# Point mutations in a minibinder against a Bradyrhizobium DUF1488 domain-containing protein

Target sequence: MALEQACFTSFEYDRMIVRFSMRDGAKVIPCAISTSAMDELEGAGRAASSEREAQFMRLRARVEARAAVKYMAGEFEGVPAGIILRSIDFRKPK

Starting minibinder, 66 residues: SEEEFLAEAAEMDRFFTREGSRLSEEDRSLMRSVFELFKSANEERRRRLFREFLLLIREWRERRRQ

Predicted complex (target, then binder):
Amino acid sequence: MALEQACFTSFEYDRMIVRFSMRDGAKVIPCAISTSAMDELEGAGRAASSEREAQFMRLRARVEARAAVKYMAGEFEGVPAGIILRSIDFRKPK
Amino acid sequence: SEEEFLAEAAEMDRFFTREGSRLSEEDRSLMRSVFELFKSANEERRRRLFREFLLLIREWRERRRQ
Repeated sequence: MALEQACFTSFEYDRMIVRFSMRDGAKVIPCAISTSAMDELEGAGRAASSEREAQFMRLRARVEARAAVKYMAGEFEGVPAGIILRSIDFRKPK
Repeated sequence: SEEEFLAEAAEMDRFFTREGSRLSEEDRSLMRSVFELFKSANEERRRRLFREFLLLIREWRERRRQ
């Protein structure tokens, strides 16, 4: 079974995050990615708020893979516990 | 199955051998992480990770299309 496609949930302007979900079988995993991480991944400057869903969809493969790596490494955070991606998660490790 | 694992691992390894020098450091790091998890995963998770790897290849090729 393919890992379920990361499914866009919402853009939260006040927190500057995009929420999405992923599946591990029947289990739904709450996830988020900062807009600055997405802008840095794309490298085209700050995307407009109205474009955040489309931007997420363009970046989906990389976002999904990075979330999966964190998930399998047990790197949960937040309340409720989930996977949160920030710019540091896509940079070369020192 | 063991045959499926070996075939999938070989395919990922061939990709790195043939195209690894064309990847950015960031792309290579992410794809390497997926492959390392694949090698230690159970059969169900291996299939998922292999598909993730293939999606990353496809998306990367689209970004580089000239």

The site centers on the target's helical stretch from R58 to M72, with neighboring residues that include M1 to E4, D24, R91 and K92. The binder meets it with its second and third helices. All structures and binding effects described here come from computation, and none is a measurement. Each variant is compared with the reference, meaning the best design so far, which is initially the starting design.

## 1. S33T

S33T sends computed binding sharply down. Binder S33, in helix 2, rests against target V69, whereas the variant has no reliably modelled complex. Threonine keeps the hydroxyl but adds a branching methyl group, which may fit poorly in this helix or against the valine.

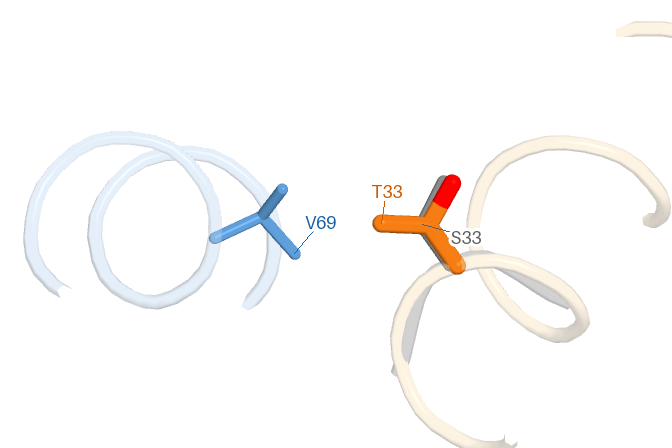
S33T superimposed on the reference pose beside target V69, with the old side chain in gray, the new one in orange and target residues in blue. Here and below, any dashes link polar atoms that lie close in one sampled model; the text counts only contacts that most of the models share.

## 2. R48M

Predicted affinity is lower with R48M. Binder R48, in helix 3, lies against the target's M1, A2 and L3, and methionine leaves the docking uncertain. It is long and flexible too, so the missing charge and hydrogen-bond donors may be what matters.

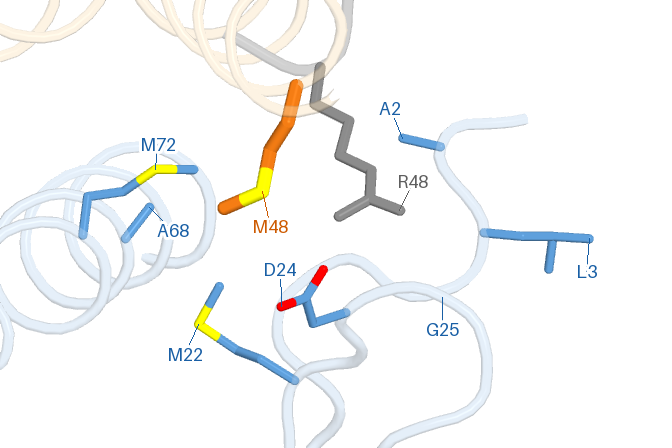
R48M with target A2, L3, M22, D24, G25, A68 and M72.

## 3. L30H

With L30H, computed binding falls steeply. From helix 2, the leucine contacts target A65 and the flanking R62 and R66. The variant cannot be placed with confidence, perhaps because a polar ring matches alanine and the hydrocarbon stems of arginines poorly.

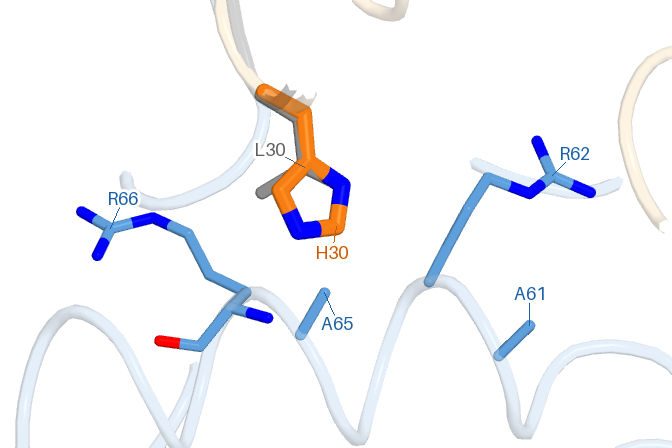
L30H overlaid on the reference pose, with target A61, R62, A65 and R66.

## 4. R63K

R63K gives a much lower predicted affinity. Binder R63, in helix 3, touches target R62 despite their shared positive charge. Lysine keeps that charge yet yields no dependable binding mode. Arginines can stack their flat guanidinium groups, a possible advantage that lysine lacks.

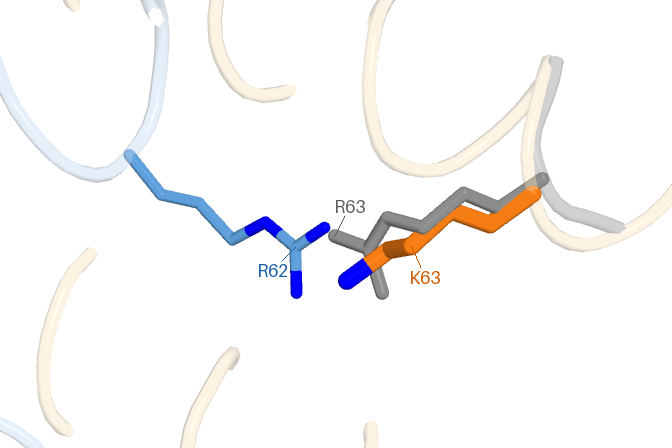
R63K overlaid on the reference pose next to target R62.

## 5. L56I

Computed binding goes far down for L56I. This helix 3 leucine covers target A61, R62 and A65, while its isomer gives no trustworthy complex. Branching closer to the backbone probably suits the surface formed by the two alanines less well.

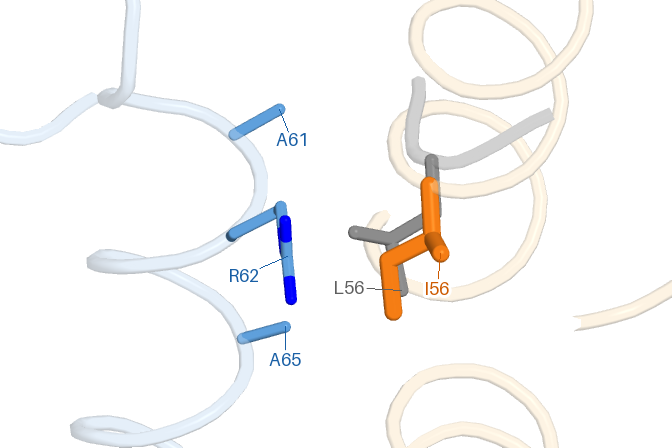
L56I with target A61, R62 and A65.

## 6. R63Q

R63Q lowers predicted affinity greatly. Glutamine removes the like-charge pairing with target R62, but the binder's position becomes uncertain. Any relief from repulsion seems to be outweighed by the loss of the arginine's contact.

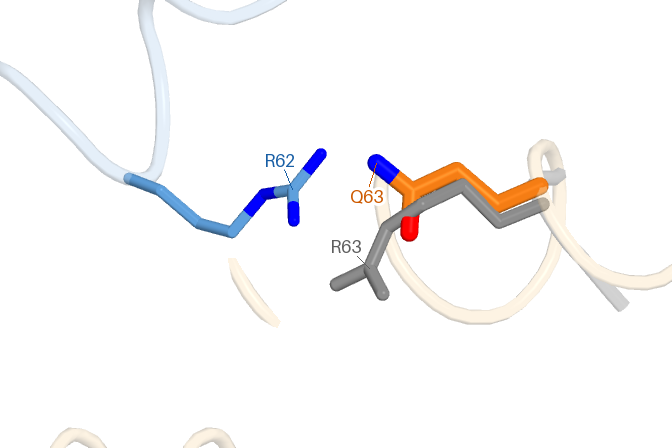
R63Q superimposed on the reference pose beside target R62.

## 7. L56S

L56S brings a large drop in computed binding. No convincing complex emerges, and a small, polar serine is unlikely to cover target A61, R62 and A65 as leucine does. Taken with L56I, this suggests that both nonpolar bulk and shape count here.

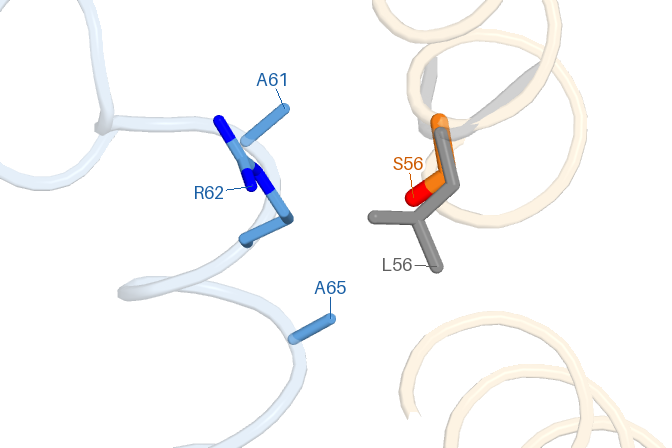
L56S overlaid on the reference pose, with target A61, R62 and A65.

## 8. L49M

For L49M, predicted affinity is far lower. Binder L49, in helix 3, sits against target M72, and the variant has no well-defined docking. Methionine is also hydrophobic, and although its flexibility may carry a cost, the contacts do not explain so large a loss.

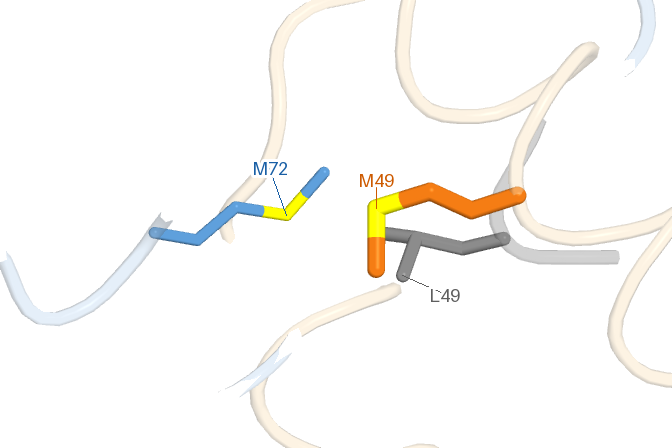
L49M superimposed on the reference pose near target M72.

## 9. L55I

L55I takes computed binding down markedly. Binder L55 only grazes target A61, yet the variant's placement is unreliable. That marginal contact hardly accounts for the result. Isoleucine may instead disturb helix 3, since it favors helices less than leucine does.

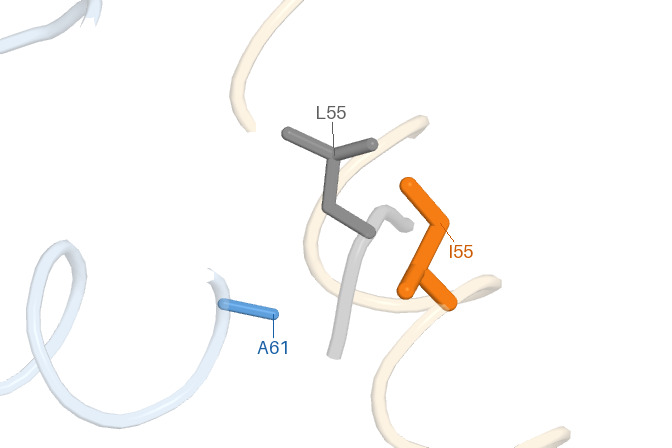
L55I beside target A61.

## 10. E52H

Predicted affinity is much higher with E52H. Binder E52, in helix 3, presses against target E64, bringing two negative charges together. Histidine keeps the contact without that charge, also reaches target A65 and A68, and hydrogen-bonds to the backbone of target L3. Less repulsion and a closer fit plausibly both contribute. This variant becomes the reference.

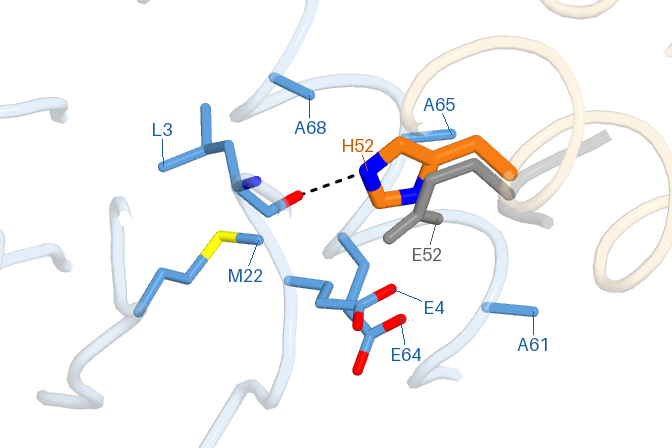
E52H with target L3, E4, M22, A61, E64, A65 and A68.

## 11. L30N

Against the new reference, L30N drives computed binding steeply down. Leucine's contacts with target R62, A65 and R66 give way to an uncertain complex. Asparagine is shorter and polar, so it probably covers this patch poorly.

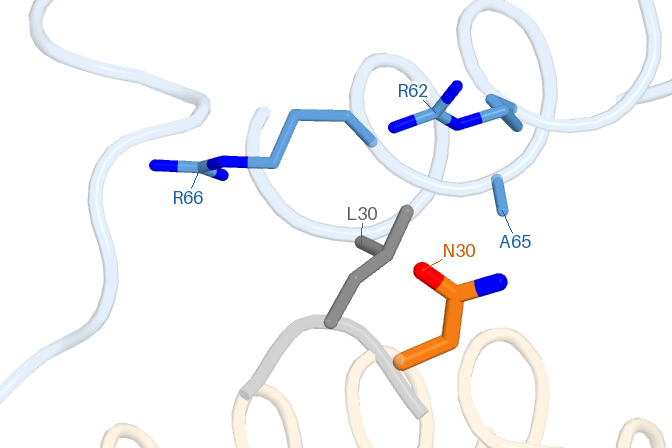
L30N with target R62, A65 and R66.

## 12. L30W

L30W also has a far lower predicted affinity. Tryptophan offers ample nonpolar surface, but no credible docking results, possibly because it is too bulky for leucine's place by target R62, A65 and R66. The substitutions at binder position 30 together point to a medium-sized aliphatic side chain.

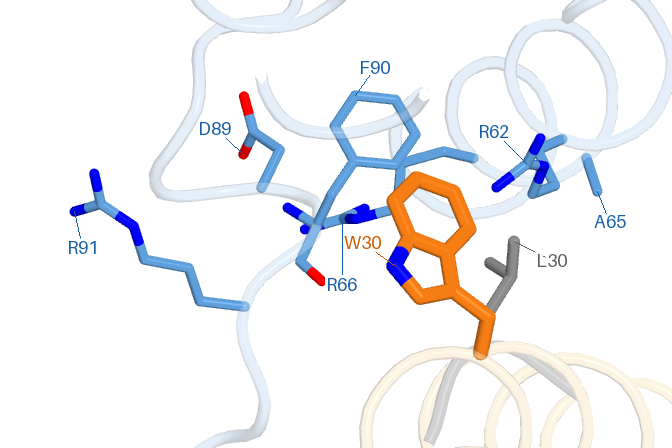
L30W overlaid on the reference pose, with target R62, A65, R66, D89, F90 and R91.

## 13. R63A

Computed binding goes down with R63A. Alanine loses the contact with target R62 and forms no stable replacement. Binder E59 newly touches target L59 and hydrogen-bonds to the backbone of target A61, apparently without compensating. The loss is milder than for lysine or glutamine, but those variants lacked H52, so they are not directly comparable.

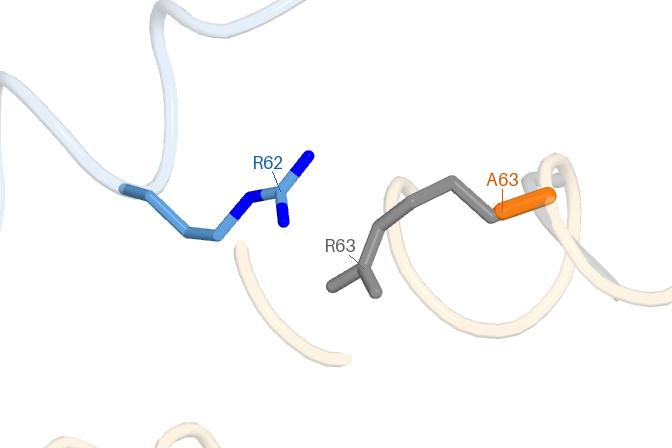
R63A next to target R62.

## 14. R45Q

R45Q raises predicted affinity. In helix 3, the arginine contacts only target M72. Glutamine retains this contact, adds one with target M1 and hydrogen-bonds to the M1 backbone. The shorter, neutral amide seems better placed to engage the start of the target chain. The mutation joins H52 in the reference.

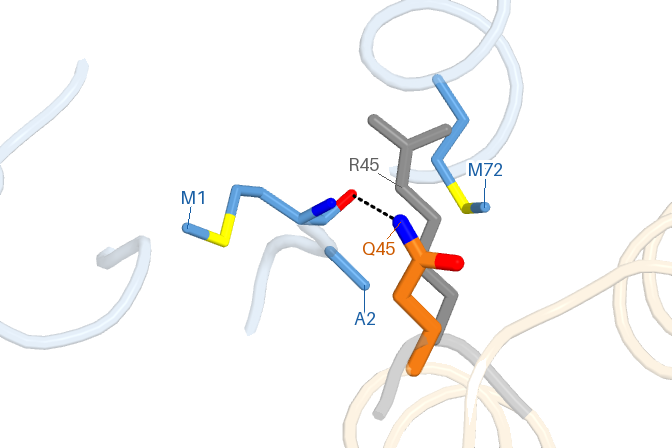
R45Q with target M1, A2 and M72.

## 15. E25P

E25P leaves computed binding essentially unchanged. Binder E25, in helix 2, forms a salt bridge with target K92, and proline still touches the lysine without pairing with its charge. The salt bridge therefore appears dispensable. The reference keeps E25.

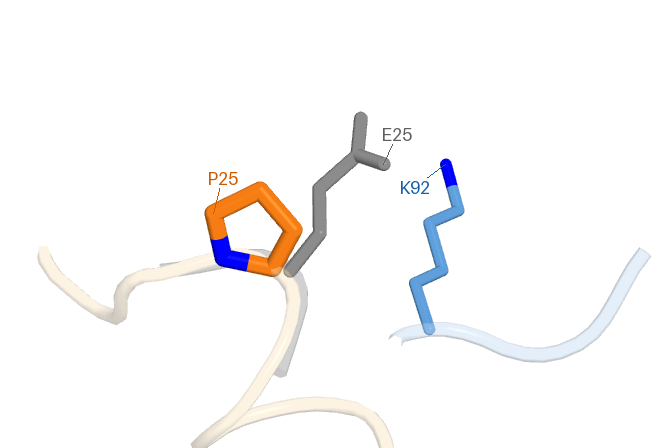
E25P beside target K92.

## 16. L49F

Predicted affinity is about the same for L49F. Phenylalanine maintains leucine's contact with target M72 and extends to target A2, while binder Q45 loses touch with M72. The gain and loss may cancel, and the reference retains L49.

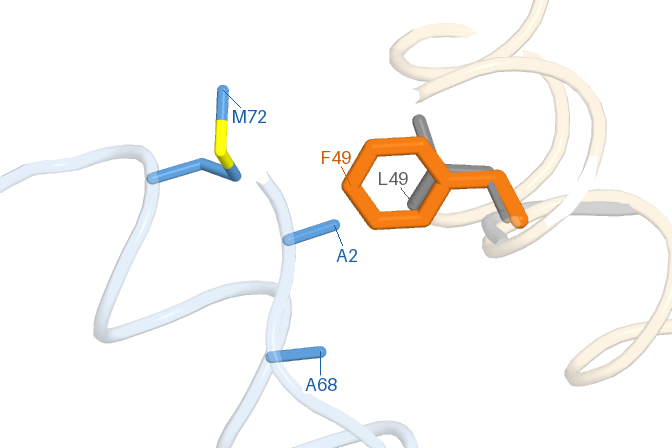
L49F with target A2, A68 and M72.

## 17. E59D

With E59D, computed binding holds roughly level. Binder E59, in helix 3, lies against target A61 and R62 and forms a salt bridge with the latter. Aspartate preserves the bridge and the A61 contact but no longer packs against R62, and binder L56 loses its contact with A61. Charge may matter more than length here. E59 stays in the reference.

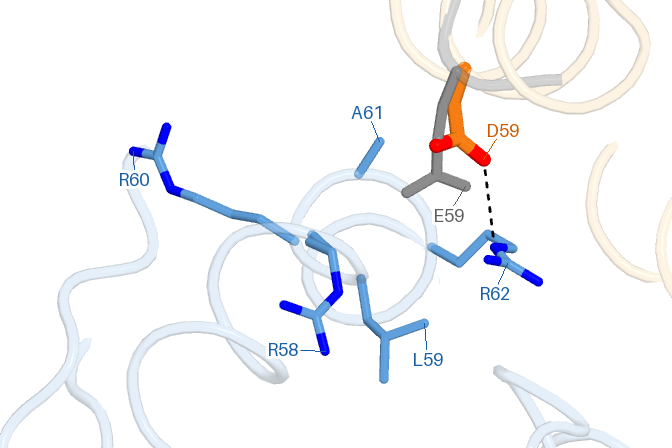
E59D with target R58, L59, R60, A61 and R62.

## 18. H52E

The reversion H52E makes predicted affinity much lower. The hydrogen bond to target L3 and the contacts with target A65 and A68 disappear, and a negative charge returns beside target E64. Histidine's advantage thus persists with Q45 present, and the reference keeps it.

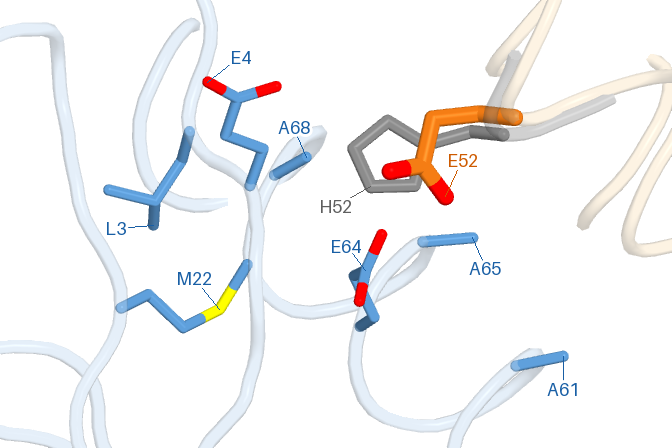
H52E with target L3, E4, M22, A61, E64, A65 and A68.

## Final design

The best design carries R45Q and E52H: SEEEFLAEAAEMDRFFTREGSRLSEEDRSLMRSVFELFKSANEEQRRRLFRHFLLLIREWRERRRQ

Its predicted affinity is far higher than that of the starting design, and its interface is modelled with confidence. Binder R48, though unmutated, now hydrogen-bonds to the backbone of target A2 and forms salt bridges with target E4 and D24. Binder E26 also touches target R91.

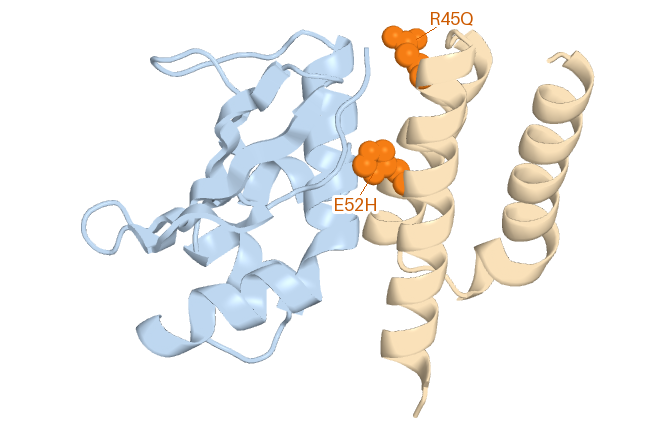
The final complex, with the target in pale blue, the binder in pale orange and the side chains that differ from the start as orange spheres.

## What the predictions favor

Along the target helix, the predictions favor closely fitted side chains: leucines at binder positions 30 and 56 around target A65, and a small serine at 33 against target V69. Against target M72, binder position 49 accepts leucine or phenylalanine.

The target's N-terminal loop offers backbone hydrogen bonds to binder Q45, R48 and H52. Histidine at 52 provides the largest computed gain, and arginine at 48 complements the target's nearby acids. Beside target R62, either acidic residue serves at binder position 59, and arginine is preferred at 63 despite its charge. Binder position 25 appears not to need its salt bridge.

The predictions disfavor glutamate at binder position 52, polar or oversized residues at 30, serine at 56, and methionine at 48 or 49. They also argue against the β-branched replacements tried at 33, 55 and 56, however conservative these look.